The target is a STAS domain-containing protein from Streptosporangium.

Target sequence: MAIRPEQRSPRPPPAARPDAPVPDVPLQLSHALRIIPLQRPGGLRVSGEIDRTTRKPWEQALEELVVVGRDMHLELSDLTFIDVRGTWLLAEAAYSLPTGKKVVLHHPPYCLRSVLALIGSFPSPIEVET

Starting minibinder: PFPPPTREELLAAMRDPDAAFREANALQQRLIRAHGRDPEAVEEAEREGKRVLQRAYEDWARRRAQ

Here is the predicted structure of the unmutated complex.
Amino acid sequence: MAIRPEQRSPRPPPAARPDAPVPDVPLQLSHALRIIPLQRPGGLRVSGEIDRTTRKPWEQALEELVVVGRDMHLELSDLTFIDVRGTWLLAEAAYSLPTGKKVVLHHPPYCLRSVLALIGSFPSPIEVET
Amino acid sequence: PFPPPTREELLAAMRDPDAAFREANALQQRLIRAHGRDPEAVEEAEREGKRVLQRAYEDWARRRAQ
């Protein structure tokens, strides 16, 4: 009865897999990054680690949302690490949003919050939702 | 000492790859280790972090001026 045509875009993020648990590796050797676009509100769900090896997909995802030009909601409860450069890219994206728009961080890990404290007493349209 | 950078200058300075991110990443690790255990260490690392970022900006600006 219910019909669900396949609704794929040309660049879907990889789906979360139901298979074996993510290796405990997350092993420091397993620094995969997954980015899933969100709707209502628009933004990203981000899982894994942001570092030199995953920087390009992180930057690209942020750039795409800047083009959309709305408030950018980031769900970060599964983000296990982000380095200083990754956080700086986020700050640049926030600054690039249209006037009155902001980045909203949901469940930001301390690794992100610590870098925000290092870089930011200047006004930034980044808010942390508590 | 250099005047405080504008926000735009800070953002531009940190686009260049250099050793400044290595120092800032080391401070991040100190903050992570101290968090919830040693609030004085957290405050010290945050103050040092501002100096590290200021120094990195000044070095970047000096290199660009040449």

Every structure here, and every gain, loss or tie in binding, is computed rather than measured.

## Phe21→Trp + Gln28→His

Honestly, the Phe21→Trp + Gln28→His mutant looks like a predicted step backward from the starting design, our first reference. Originally, Phe21 rests against the target's Val84 and Arg85, while Gln28 hydrogen-bonds to the target backbone at Ile82 and Cys111. The mutant cannot be placed reliably, and neither substitution can be blamed alone.

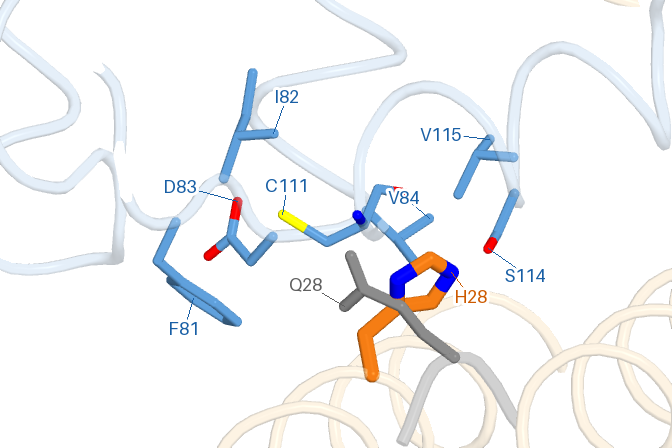
Gln28→His, with the old side chain gray, the new one orange, and target residues including Ile82 and Cys111 blue. Each close-up shows one of several predicted models, with close polar atoms joined by dashes; some don't hold up in repeat predictions, and the text doesn't count them.

## Pro5→Val + Ala24→Leu

Pro5→Val + Ala24→Leu, compared with the reference, is predicted to greatly enhance affinity. Unlike the proline, Val5 grazes the target's Tyr95 and Phe122. Leu24 meets target Val84 as alanine did, perhaps burying it more fully. The binder also shifts, so the credit is hard to divide. Both substitutions enter the reference.

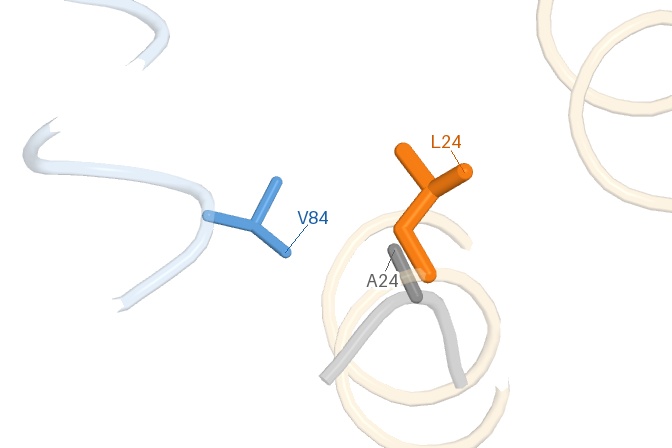
Ala24→Leu beside target Val84.

## Phe2→Ile

What Phe2→Ile does to predicted binding is leave it about as is. Phe2, in the binder's opening loop, has no stable partner, and isoleucine only brushes target Ser121. The reference keeps Phe2.

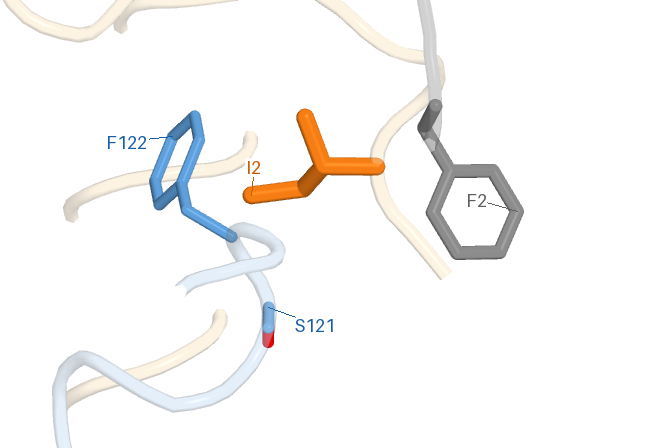
Phe2→Ile near target Ser121 and Phe122, with the old binder overlaid on the new pose.

## Phe2→Ser

The Phe2→Ser mutant looks like a wash in the predictions. Serine finds no lasting contact either. Aromatic, branched and small polar side chains fare alike here, suggesting that this position contributes little. The reference stands.

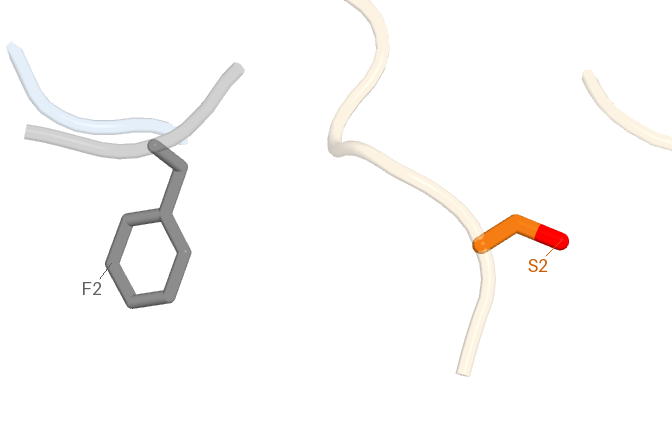
Phe2→Ser, with the old binder overlaid on the new pose and no target residue close enough to draw.

## Asn25→Tyr

Asn25→Tyr, compared with the reference, is predicted to reduce affinity. Asn25, on the binder's second helix, hydrogen-bonds to the backbone of target Val84. Tyrosine lies against target Asp83 and Val84, but the bond disappears and the binder moves. A short polar side chain seems better suited to reaching that backbone, and Asn25 stays.

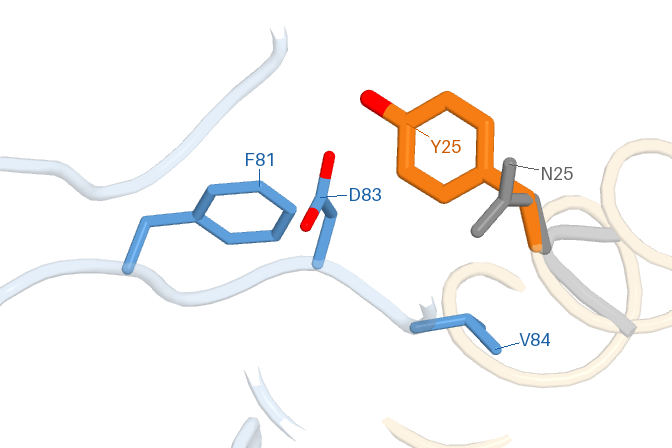
Asn25→Tyr beside target Phe81, Asp83 and Val84.

## Asp18→Ser + Val42→Arg

What Asp18→Ser + Val42→Arg does to modelled binding is weaken it. Binder position 18 has no settled contact before or after, and position 42, on the third helix, only skims target Tyr110 either way. The binder repositions, but these local contacts don't explain the loss. Neither substitution is kept.

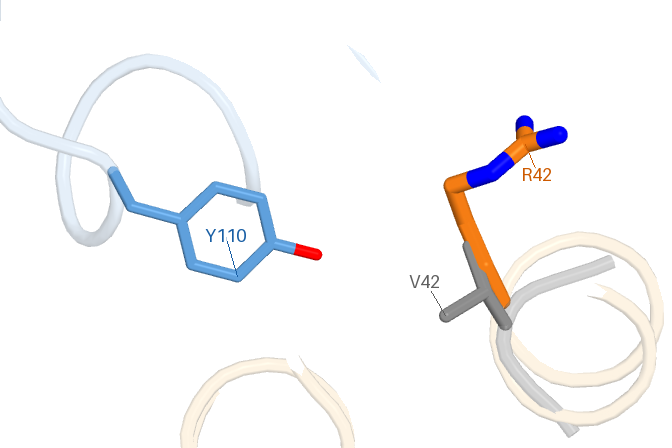
Val42→Arg near target Tyr110.

## Val5→Met + Ile32→Phe

Honestly, the Val5→Met + Ile32→Phe mutant looks like a big step backward in predicted binding. Val5 touches the target only lightly, whereas Ile32 nestles against its Tyr110 and Cys111. A phenyl ring may be too bulky there, but with paired substitutions and no trustworthy pose, that is a guess. Both are dropped.

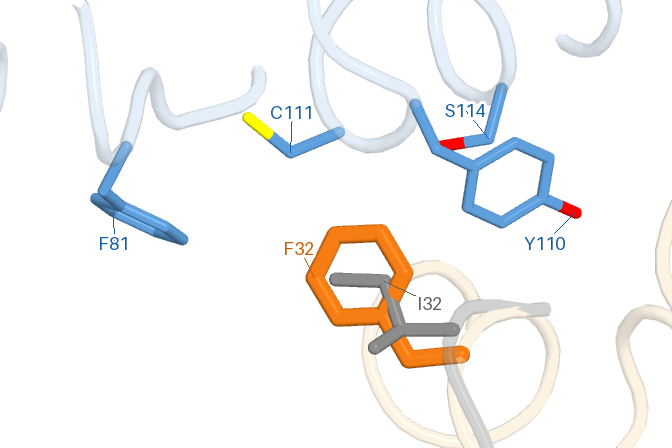
Ile32→Phe among target Phe81, Tyr110, Cys111 and Ser114.

## Leu10→Val + Phe21→Lys

Leu10→Val + Phe21→Lys is predicted to reduce affinity sharply. In the reference, Leu10 contacts target Trp88 and Phe122, and Phe21 covers target Val84, Arg85 and Trp88. The mutant has no dependable pose. Valine's shorter reach could hurt, as could lysine's positive charge near that arginine. The reference is unchanged.

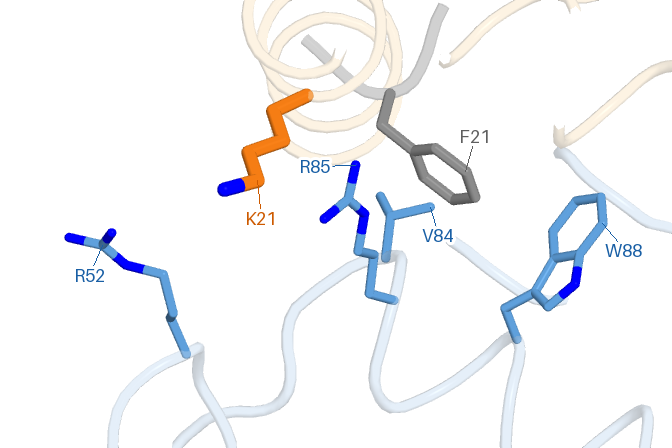
Phe21→Lys overlaid on the earlier pose, near target Val84, Arg85 and Trp88.

## Arg7→Leu

What Arg7→Leu does to computed binding is strengthen it. Arg7, on the first helix, lies against target Trp88 and Glu92, with a backbone hydrogen bond to the latter. Leucine keeps the tryptophan contact and trades the glutamate for target Phe122. A nonpolar side chain plausibly suits these aromatic neighbors better, and this mutant becomes the reference.

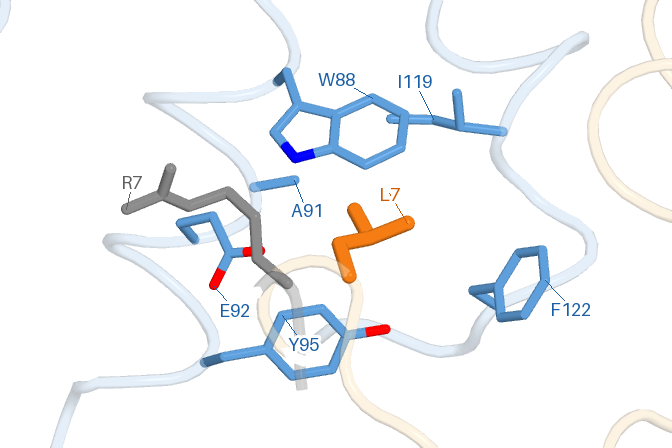
Arg7→Leu near target Trp88, Glu92 and Phe122, with the old binder overlaid on the new pose.

## Leu10→Phe + His35→Met

The Leu10→Phe + His35→Met mutant looks like a major predicted setback. In the reference, Leu10 leans on target Phe122, and the loop residue His35 on target Tyr110. Crowding at the first site or losing a ring at the second might matter, but no reliable pose emerges to show which. Neither change carries forward.

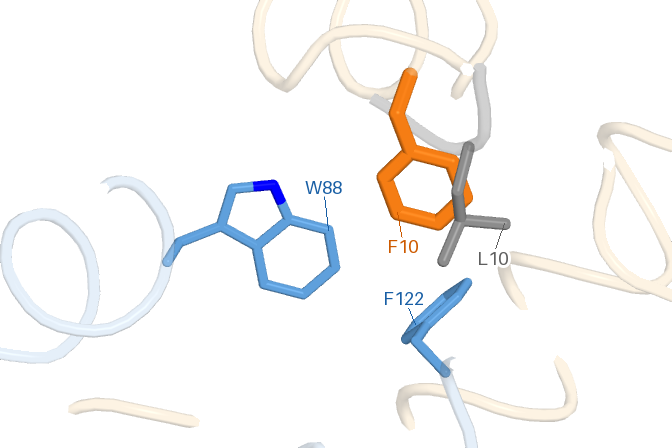
Leu10→Phe beside target Trp88 and Phe122.

## Asn25→Leu + Leu53→Trp

Asn25→Leu + Leu53→Trp, compared with the reference, is expected to cut affinity substantially. Leu25 cannot form asparagine's hydrogen bond and hardly reaches target Val84. On the third helix, Trp53 retains leucine's contacts with target Trp88, Ile119 and Phe122, and adds a hydrogen bond to the target backbone at Leu118. The lost bond echoes Asn25→Tyr, though tryptophan's bulk could also contribute. Both are set aside.

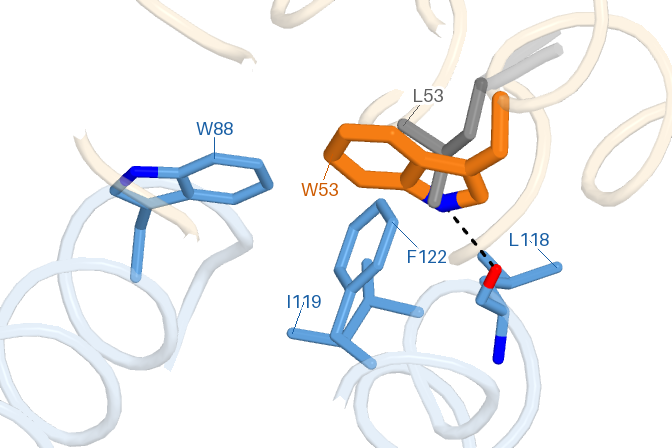
Leu53→Trp among target Trp88, Leu118, Ile119 and Phe122.

## Leu7→Asp + Glu8→Lys

What Leu7→Asp + Glu8→Lys does to predicted binding is weaken it. Replacing Glu8 removes a negative charge near target Glu92, but also a backbone hydrogen bond, and lysine makes only glancing contact. Meanwhile, Asp7 brings its own negative charge near that glutamate and sits against target Trp88 and Phe122, where leucine is probably more comfortable. The reference holds.

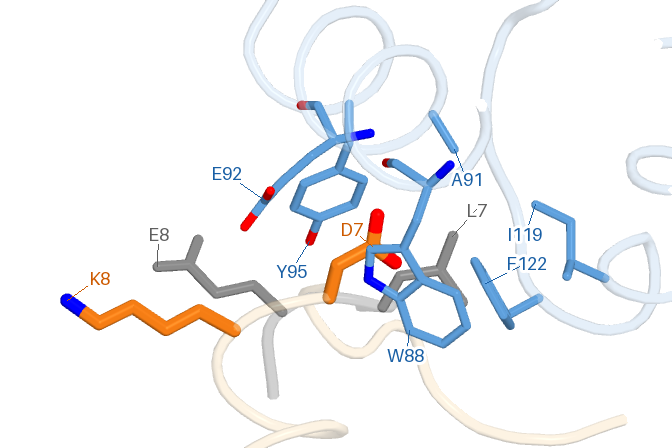
Leu7→Asp + Glu8→Lys near target Trp88, Glu92 and Phe122.

## Gln28→Tyr

Honestly, the Gln28→Tyr mutant looks like a large step backward in modelled affinity. Gln28 fits among target Phe81, Val84 and Val115 while bonding to the backbone of Ile82 and Cys111. Tyrosine loses all of this and meets target Phe122 in a shifted pose, suggesting that the ring doesn't fit the original site. Gln28 stays.

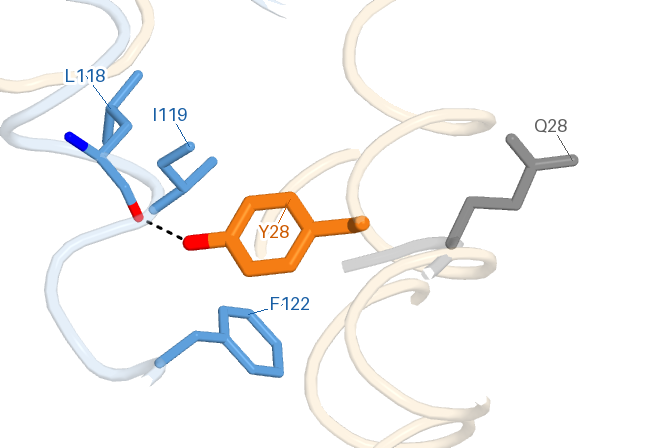
Gln28→Tyr near target Leu118, Ile119 and Phe122, with the old binder overlaid on the new pose.

## Asn25→Asp + Leu27→Ile

Asn25→Asp + Leu27→Ile, compared with the reference, is predicted to enhance affinity by a wide margin. Asp25 preserves the hydrogen bond to target Val84's backbone, despite the like charge of target Asp83 nearby. Ile27 just reaches target Leu118, where leucine had no steady partner.

Elsewhere, binder Leu7, Leu10 and Leu53 gain contacts with target Ile119, Trp88 and Leu118, respectively, and binder Glu8 loses both its bond to target Glu92 and their close pairing of like charges. Better overall packing may explain the gain, though neither substitution is tested alone. Both join the reference.

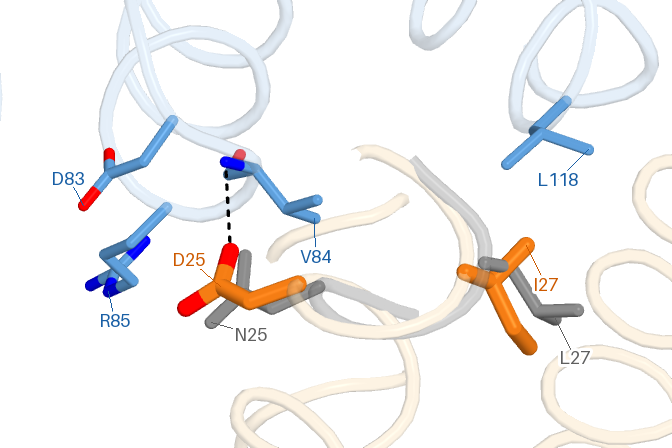
Asn25→Asp + Leu27→Ile near target Asp83, Val84 and Leu118.

## Phe2→Leu + Gln28→Met

What Phe2→Leu + Gln28→Met does to computed binding is weaken it severely. Binder position 2 still lacks a stable partner. Met28 keeps glutamine's packing but loses its hydrogen bonds to target Ile82 and Cys111. Since earlier substitutions at position 2 were neutral, the missing bonds are the likelier cause. Neither change is kept.

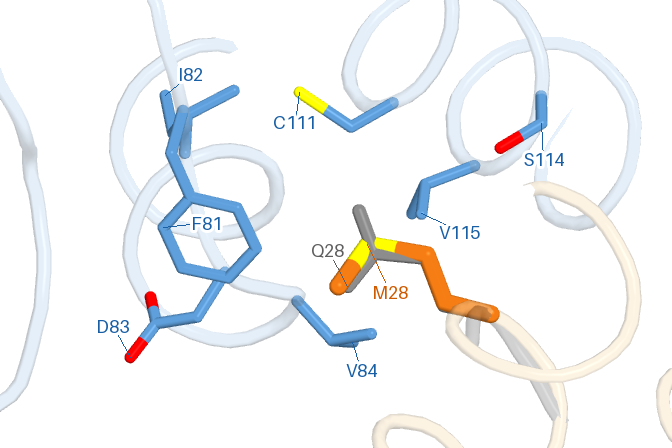
Gln28→Met near target Phe81, Ile82 and Cys111, with the old binder overlaid on the new pose.

## Gln28→Met + Leu31→Tyr

The Gln28→Met + Leu31→Tyr mutant looks like a steep drop in predicted affinity. Methionine again removes the hydrogen-bonding amide, while tyrosine adds bulk where Leu31 meets target Ser114. Without a credible pose, their shares of the loss are unclear, and the reference remains.

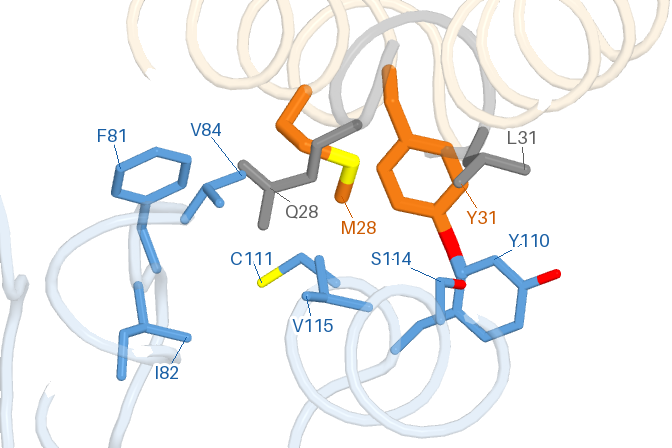
Gln28→Met + Leu31→Tyr near target Ile82, Cys111 and Ser114.

## What the predictions favor

The best design carries Pro5→Val + Arg7→Leu + Ala24→Leu + Asn25→Asp + Leu27→Ile. It is predicted to bind far better than the start, with a confidently modelled interface.

Final sequence: PFPPVTLEELLAAMRDPDAAFRELDAIQQRLIRAHGRDPEAVEEAEREGKRVLQRAYEDWARRRAQ

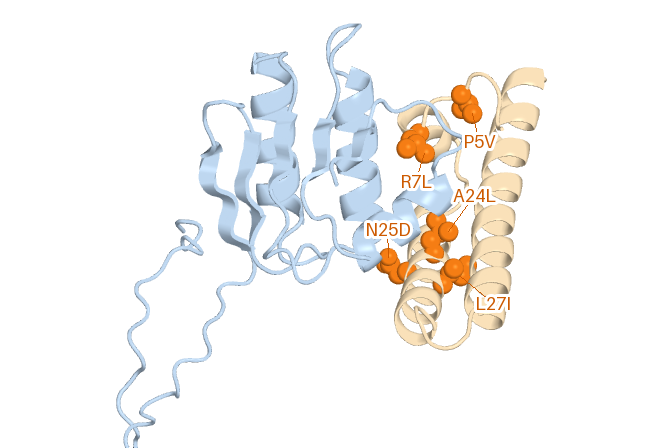
The final complex, with the target pale blue, the binder pale orange, and side chains that differ from the start as orange spheres.

The predictions favor precise polar contacts with the target's backbone. Glutamine at binder position 28 reaches target Ile82 and Cys111, and every mutant replacing it fares worse. Position 25 appears to need a short hydrogen-bonding side chain, aspartate or asparagine, for target Val84.

Around these anchors, the favored surface is largely nonpolar. Binder Leu7, Leu10 and Leu53 gather around target Trp88 and Phe122, while binder Phe21 and Leu24 cover target Val84. Binder Leu31, Ile32 and His35 meet target Ser114, Cys111 and Tyr110, respectively. Of these packing positions, only 7 is tested alone, so the other preferences are more tentative.

Binder position 2 looks tolerant. Elsewhere, the predictions argue against charge at 7 or 21, suggest caution with aromatic bulk at 10, 31, 32 and 53, and most consistently disfavor giving up the hydrogen bonds at 25 and 28.